Target, the pre-rRNA-processing protein PNO1: MYKSSPQFREIPVPRHRFSPLLKEWKKIYEPLVKHLNLQVRMNLKAKRVELRTSKYTTDLGSIQKAADFVKAFMLGFNVDDAIAILRVDDLYIDSFDIKDVKTLEGDHLSRAIGRIAGKNGKVKFAIENASKTRVVLADTSIHILGSFQNIKIARDAIVSLILGSPPGKVNANLAIVSSRMKQRF

Starting design, a 67-residue minibinder: SVEEAVKKIDEFLEKNGGLFAEKDPKDPLSYYQLPPPHPRTEEDKEKEEEYDKLFLELFKEFIKEEE

Predicted starting complex, target first:
Amino acid sequence: MYKSSPQFREIPVPRHRFSPLLKEWKKIYEPLVKHLNLQVRMNLKAKRVELRTSKYTTDLGSIQKAADFVKAFMLGFNVDDAIAILRVDDLYIDSFDIKDVKTLEGDHLSRAIGRIAGKNGKVKFAIENASKTRVVLADTSIHILGSFQNIKIARDAIVSLILGSPPGKVNANLAIVSSRMKQRF
Amino acid sequence: SVEEAVKKIDEFLEKNGGLFAEKDPKDPLSYYQLPPPHPRTEEDKEKEEEYDKLFLELFKEFIKEEE
């Protein structure tokens, strides 16, 4: 029987994610240890989560899925959304910065951020629901979790908001795109 | 404190034969979570919960000292 060398992954923990990590630690490590048979360490001094295969790890792809799951948490996705990475194939995270779409500074950048979130997060929530994605807006960085096609829908909506389209127009277009997807079958 | 939290974890692991976690002898703050034994008894569940609380206390104390 081929016995591969142990595999190892390191995921840095950003300073602003320490307290969320503490709060959710059990929900994060438990599926990795109990279901994927990995060994997991919170390296407090180095400020990173470390993953290692064990002698019980039977699927070599498991450590990469686990690393992707932990990375999603560090980007700002909550555990309940990020856990899908462990359960479902063909999920991806697409990341881009608002400033890569349009050069914005000061008040203009703040207003673009505000349009993407909307009051009480309603615009972002509408995009997530219509595209079947999850969206994180971290400062000027945008992260989208979903299937390849669904990410494209969400990305196009967010880009339109950055370029100045009103949220009502963007929501109307999302309803059209969502309806067309259902009609495929 | 961090030192007090580490002491509690070390005592727990010594008492319980290192079940659930393995300490790195070269790093006093480093513990690998291990896959639990199968089948898992009710006693194992209770000990696992106790370990989780001890580790979260260490984690909390470490964050507090970093502030």

The site on PNO1 joins a helical face, carrying F18, L21, L22, W25 and Y29, to a strand and loop running from Q39 to L44. The binder lays its second helix across the helical face and target M42 and L44. Its second strand pairs with the target backbone at V40, and the proline-rich loop that follows passes target K34 and N37. All structures and binding effects here come from computation, with nothing measured.

The first variant is Q33F, in the binder's second strand, where the glutamine rests against target Y29 and shares a backbone hydrogen bond with target V40. The predicted effect is positive. F33 keeps both interactions and also reaches target W25, so a broad side chain probably covers this aromatic patch better than glutamine does. This variant becomes the working design.

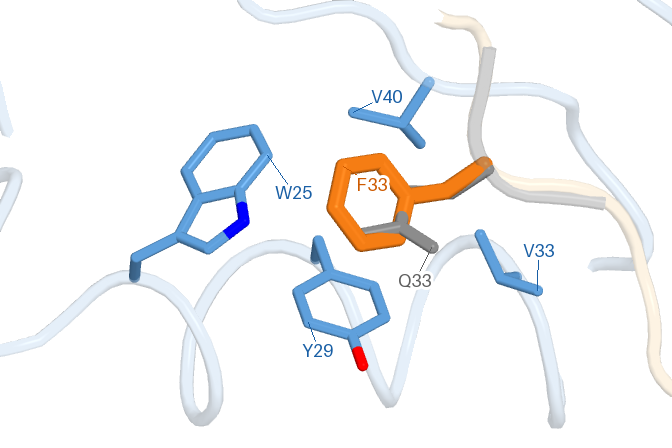
Q33F with target W25, Y29, V33 and V40, showing the old side chain in gray, the new one in orange and the target's residues in blue. Here and below, any dashes link polar atoms that lie close in one sampled model; the discussion ignores those that don't recur across predictions.

D52Q and F59M come together in the second helix. Binder D52 forms a salt bridge with target K26 and a hydrogen bond to Y29, while binder F59 sits among target L21, L22, M42 and L44. The pair scores below the working design. Q52 still bonds to target Y29 but has no salt bridge, and M59 reaches only target L21 and L22. Binder E22 also loses a salt bridge to target R52. Either the missing charge or the reduced hydrophobic coverage could be responsible, and neither replacement is kept.

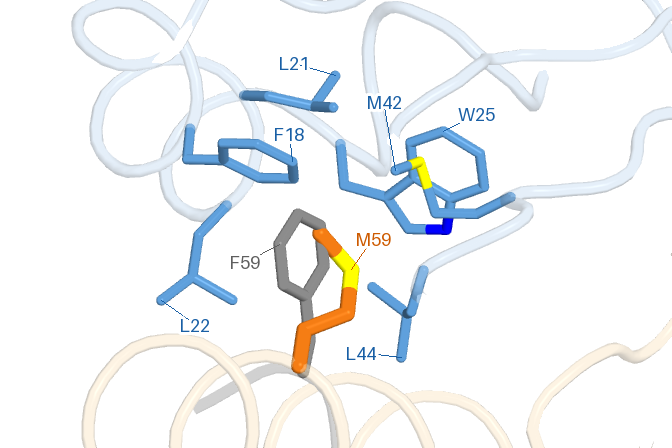
F59M among target F18, L21, L22, W25, M42 and L44.

L58N replaces a leucine of the same helix that leans on target L44. It is predicted to be severely damaging and is dropped. The binder can no longer be placed reliably on the target, so there are no new contacts to read. Asparagine is polar and a poor helix former, and may upset both the hydrophobic contact and the helix presenting it.

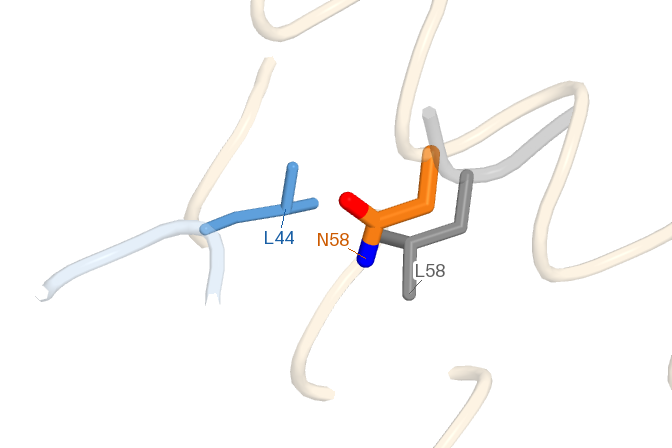
L58N beside target L44.

One turn along, F62Q changes another binder residue lying against target L44. The variant underperforms in silico, and F62 stays. Glutamine still meets that leucine, but a polar amide is presumably a less suitable partner for it than a phenyl ring.

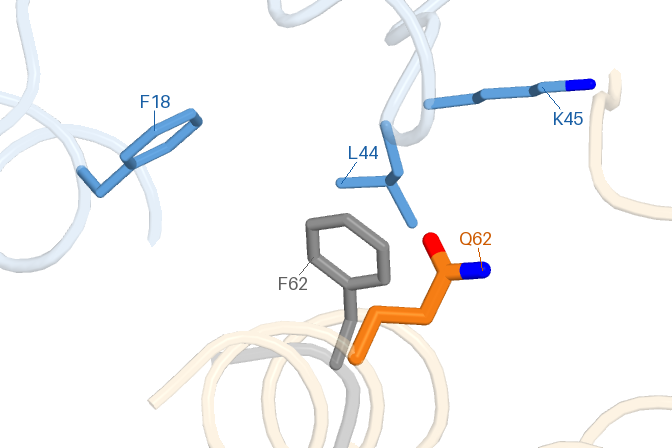
F62Q with target F18, L44 and K45.

Y51F removes the hydroxyl from a second-helix tyrosine that has no lasting contact with PNO1. Predicted binding is about unchanged. F51 also stays clear of the target, which fits that result. Elsewhere, binder F59 picks up target F18 and binder Y32 lets go of target V40. The working design remains as it is.

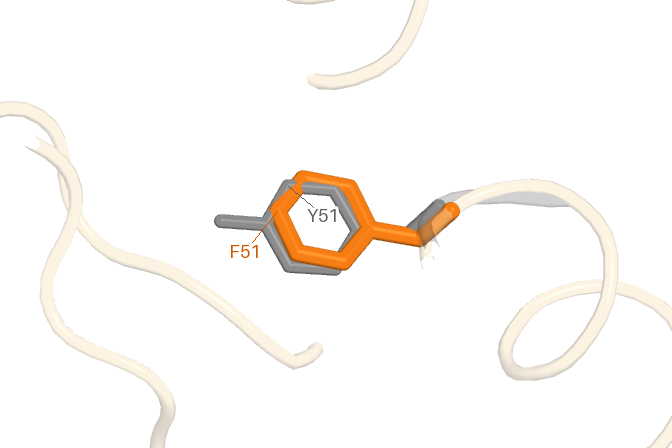
Y51F, with no target residue near enough to draw.

K60R exchanges one long, positive side chain for another, at a helix position touching target L22. It is predicted to be tolerated, with no gain, and is not adopted. Arginine touches the same leucine, probably because either residue can offer it an aliphatic stem.

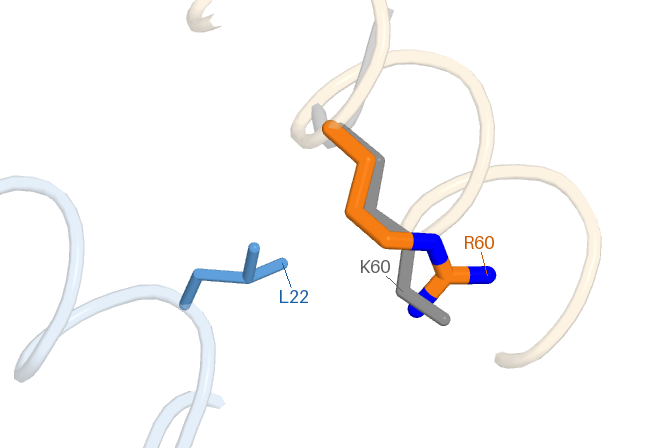
K60R next to target L22.

Near the end of the helix, I63T alters a residue that contacts target F18 and L22. The variant scores level with the working design and is not kept. Threonine only grazes those residues, and binder S30 loses its hydrogen bond to target R41, while binder F59 gains target F18. Position 63 may contribute little, or the nearby ring may compensate.

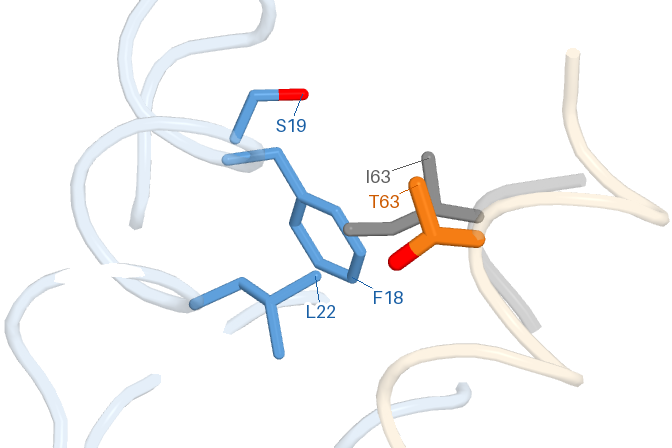
I63T facing target F18, S19 and L22.

The next variant combines Y32H in the strand with K60F in the helix. Binder Y32 spreads over target Q39, V40, R41 and R52, and binder K60 meets target L22. The result is a poorer predicted binder, so both are set aside. F60 retains target L22, whereas H32 merely brushes target R41. The salt bridge from binder E22 to target R52 disappears, as does the contact of binder L34 with target Q39. The lost contacts point toward the smaller ring at 32, but the two effects are not separated.

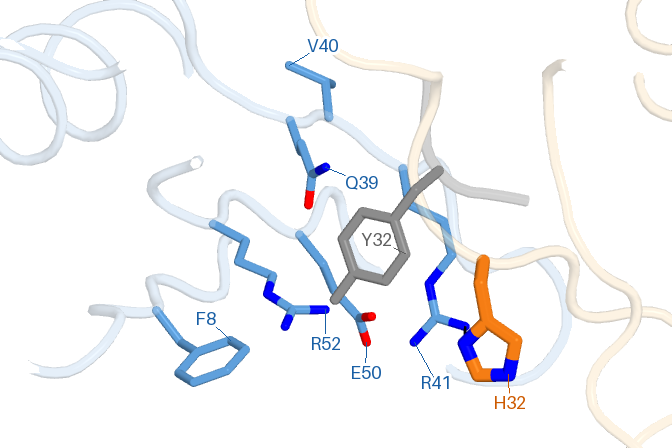
Y32H with target F8, Q39, V40, R41, E50 and R52.

I63V shortens the isoleucine lying on target F18 and L22 by one carbon. The predicted effect is neutral, and I63 stays. Valine holds only target F18, which binder F59 and F62 now also reach. As with threonine, the full bulk of isoleucine appears dispensable here.

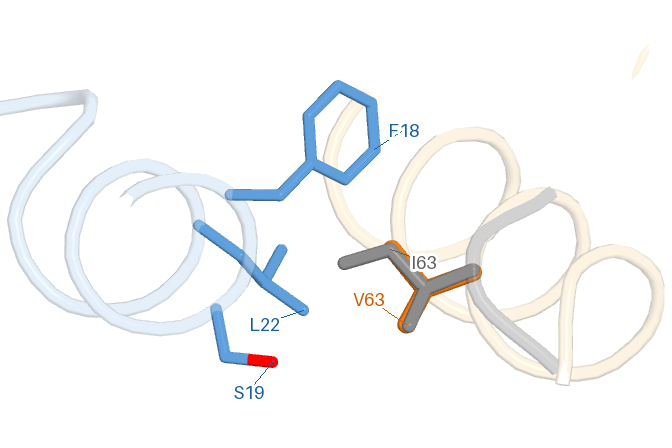
I63V near target F18, S19 and L22.

Y32W changes the strand tyrosine that covers target Q39, V40, R41 and R52. This variant outperforms the working design in silico. Tryptophan preserves those contacts and extends to target E50. Its larger ring likely covers more of the long side chains on this face of the sheet, whose stems offer packing surface despite their polar tips. That reading also fits the sparse contacts of histidine. W32 joins F33 in the working design.

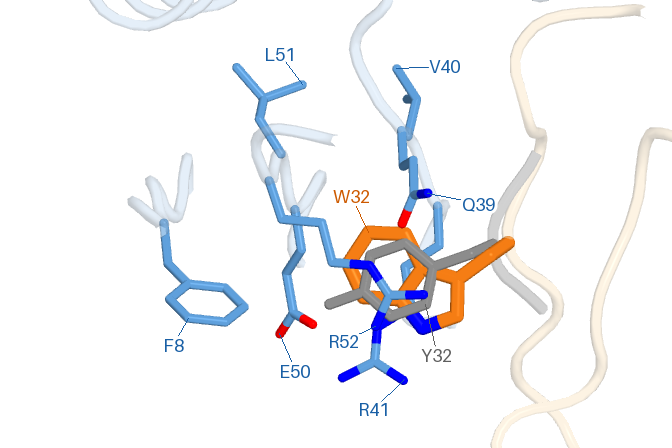
Y32W against target F8, Q39, V40, R41, E50, L51 and R52.

In the loop before the strand, S30A replaces a serine that touches target R41 and hydrogen-bonds to it. The variant scores about the same and is not carried forward. Alanine lies against target R41 and N43 without the hydrogen bond. Binder D27 gains a salt bridge to target R41, and binder L29 and Y31 form backbone hydrogen bonds with target L44 and M42, respectively, while binder W32 loses target E50. The gains and losses may simply cancel.

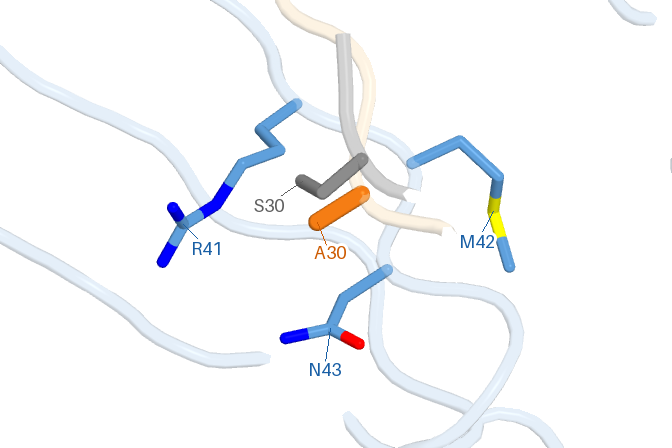
S30A alongside target R41, M42 and N43.

L56E and F62Y both fall in the second helix, where the leucine contacts target L22 and W25 and the phenylalanine contacts target L44. Their joint predicted effect is negative, and neither is retained. E56 finds no stable partner on the target. Y62 touches target F18 and L44 and hydrogen-bonds to the backbone of the latter, while binder E48 comes close to the like-charged target E30. Placing a carboxylate at a hydrophobic patch plausibly costs more than the tyrosine adds, though neither replacement is tested alone.

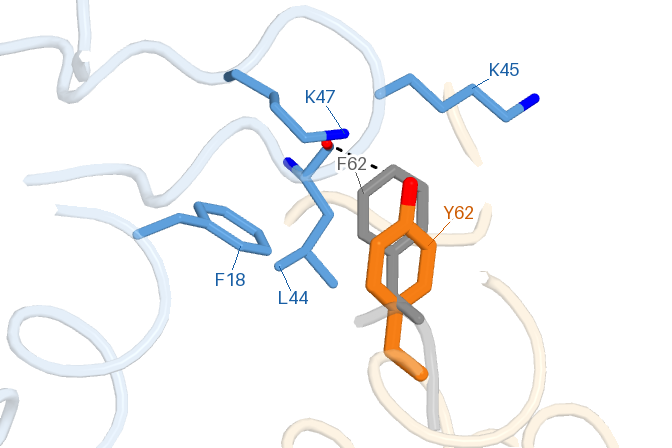
F62Y with target F18, L44, K45 and K47.

P35L lies in the loop after the strand, where the proline nestles against target N37 and L38. The variant scores far below the working design and is discarded. Leucine contacts target V33 instead, binder P36 parts from target K34, and binder S30 loses its hydrogen bond to target R41. Proline restricts the backbone, so it may be holding this loop in a shape that fits the target.

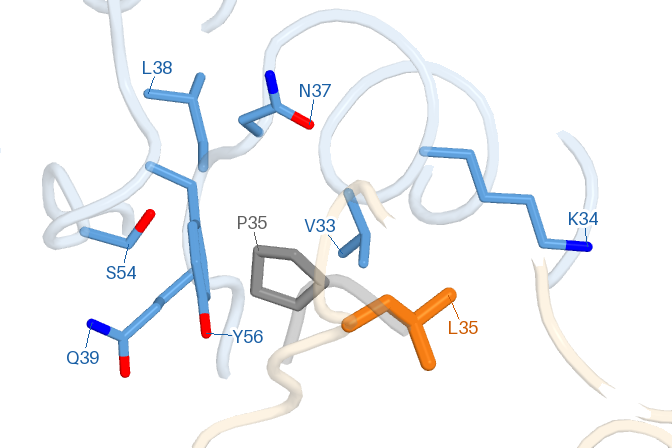
P35L amid target V33, K34, N37, L38, Q39, S54 and Y56.

R40N removes a positive charge from the binder loop, close to the likewise positive target K34. It is predicted to be damaging, so R40 stays. Asparagine makes no persistent target contact, and binder E48 now sits near the negative target E30. Relief of a repulsion might be expected to help, and the contacts do not clearly explain the loss. The arginine may help balance the acidic stretch of binder that follows it.

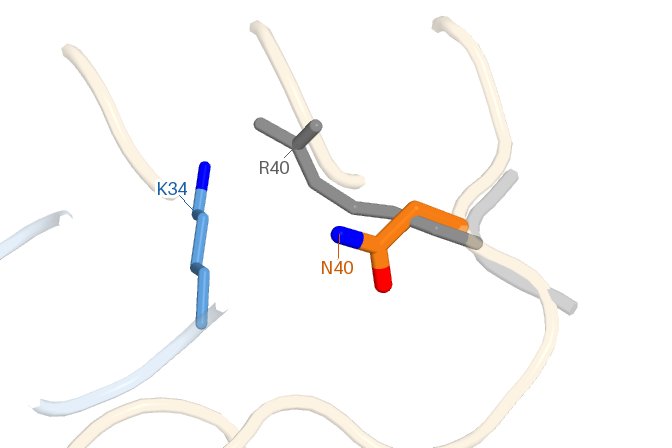
R40N near target K34.

D27R is paired with F33M. Binder D27, in a loop, only skims target N43 and K45, while binder F33 lies on target W25 and Y29. The combination underperforms in silico and is not adopted. R27 forms a salt bridge with target E50 but also approaches the positive target R41 and R48. M33 keeps the backbone hydrogen bond and touches target Y29 and V40, without W25. Charge repulsion, loss of the ring, or both could account for the result.

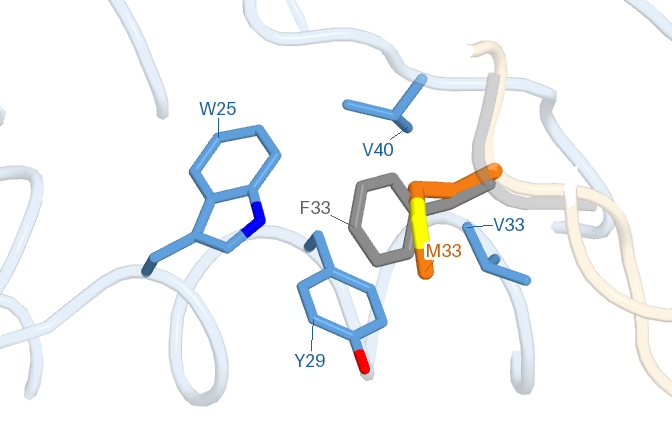
F33M with target W25, Y29, V33 and V40.

F33R changes only the phenylalanine on target W25 and Y29. It is predicted to be tolerated, without improving on the working design, which keeps F33. Arginine preserves the backbone pairing, lies along target Y29 and V33, and hydrogen-bonds to that tyrosine. Binder P35 gains target V33, while binder D52 loses its salt bridge to target K26. An aromatic ring thus seems optional if another large side chain engages this surface well enough.

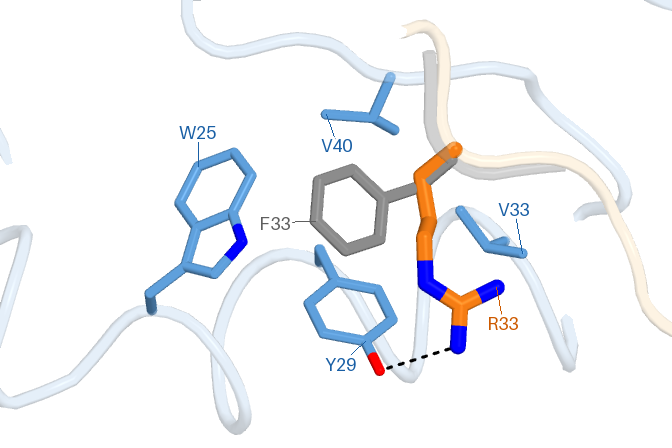
F33R beside target W25, Y29, V33 and V40.

L34V and Y51F are made together. Binder L34, just past the strand, touches target Q39, and binder Y51 has no regular target partner. The variant is a better predicted binder, and both replacements enter the working design. V34 still touches target Q39, and F51 remains off the interface. Binder P35 now reaches target S54, and binder E48 gains a salt bridge to target K26, though it also nears target E30. Y51F alone is neutral on an earlier working design, hinting that the branched valine helps settle the loop, but a joint effect remains possible.

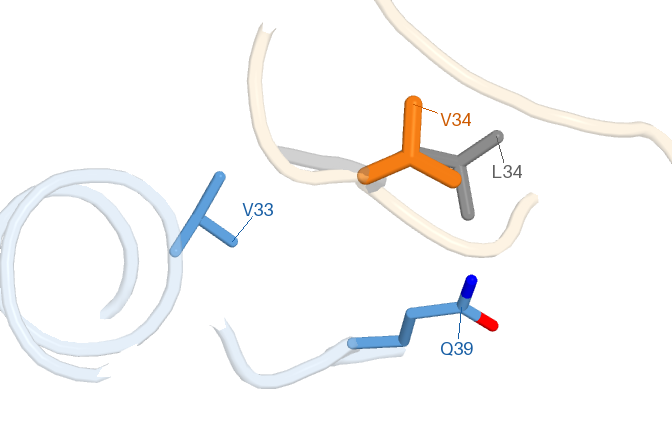
L34V with target V33 and Q39.

F59R replaces the helix phenylalanine seated among target L21, L22, M42 and L44. The predicted effect is strongly negative, and F59 stays. Arginine loses target L21 while keeping the others. Binder L56 comes off target W25 and binder K60 off target L22, although binder F62 gains target K45. A charge in this hydrophobic hollow is probably costly to bury and appears to disturb the neighboring packing.

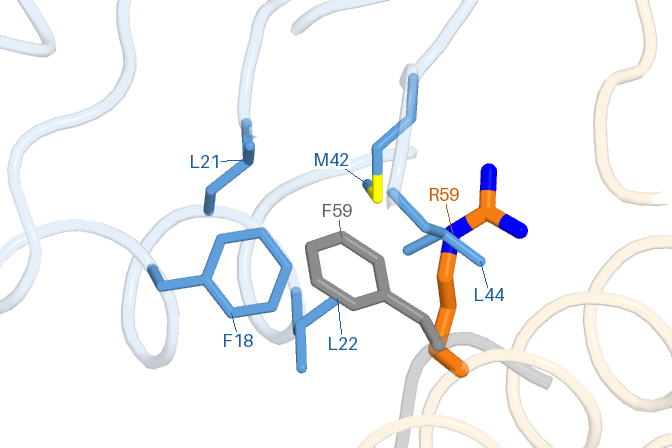
F59R among target F18, L21, L22, M42 and L44.

The best design overall carries Y32W, Q33F, L34V and Y51F. It is a far better predicted binder than the start, and its interface is modelled with confidence.

Final design: SVEEAVKKIDEFLEKNGGLFAEKDPKDPLSYWFVPPPHPRTEEDKEKEEEFDKLFLELFKEFIKEEE

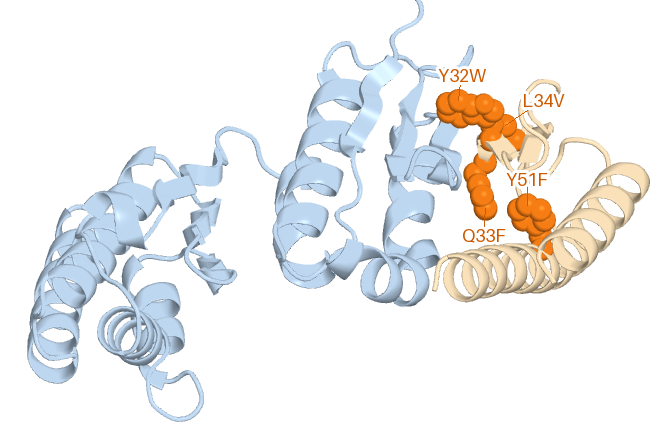
The whole final complex, with PNO1 in pale blue, the binder in pale orange and the side chains that differ from the start as orange spheres.

Against PNO1, the predictions favor a binder strand paired with target V40 and carrying large side chains. Tryptophan does best at binder position 32, over target Q39, R41, E50 and R52, and phenylalanine or arginine suits position 33, against target Y29. In the adjoining loop they favor proline at 35, arginine over asparagine at 40, and valine at 34 in combination with phenylalanine at helix position 51.

Along the binder helix, the predictions favor a hydrophobic face: F59 among target L21, L22, M42 and L44, with binder L58 and F62 also covering target L44. Keeping binder L56 by target W25 and binder D52 by target K26 and Y29 looks prudent, though that evidence comes from paired replacements. Binder positions 30, 60 and 63 accept the modest changes tried. The replacements most to be avoided are a charge at 59, a small polar residue at 58 and loss of the proline at 35, with a smaller predicted cost for glutamine at 62.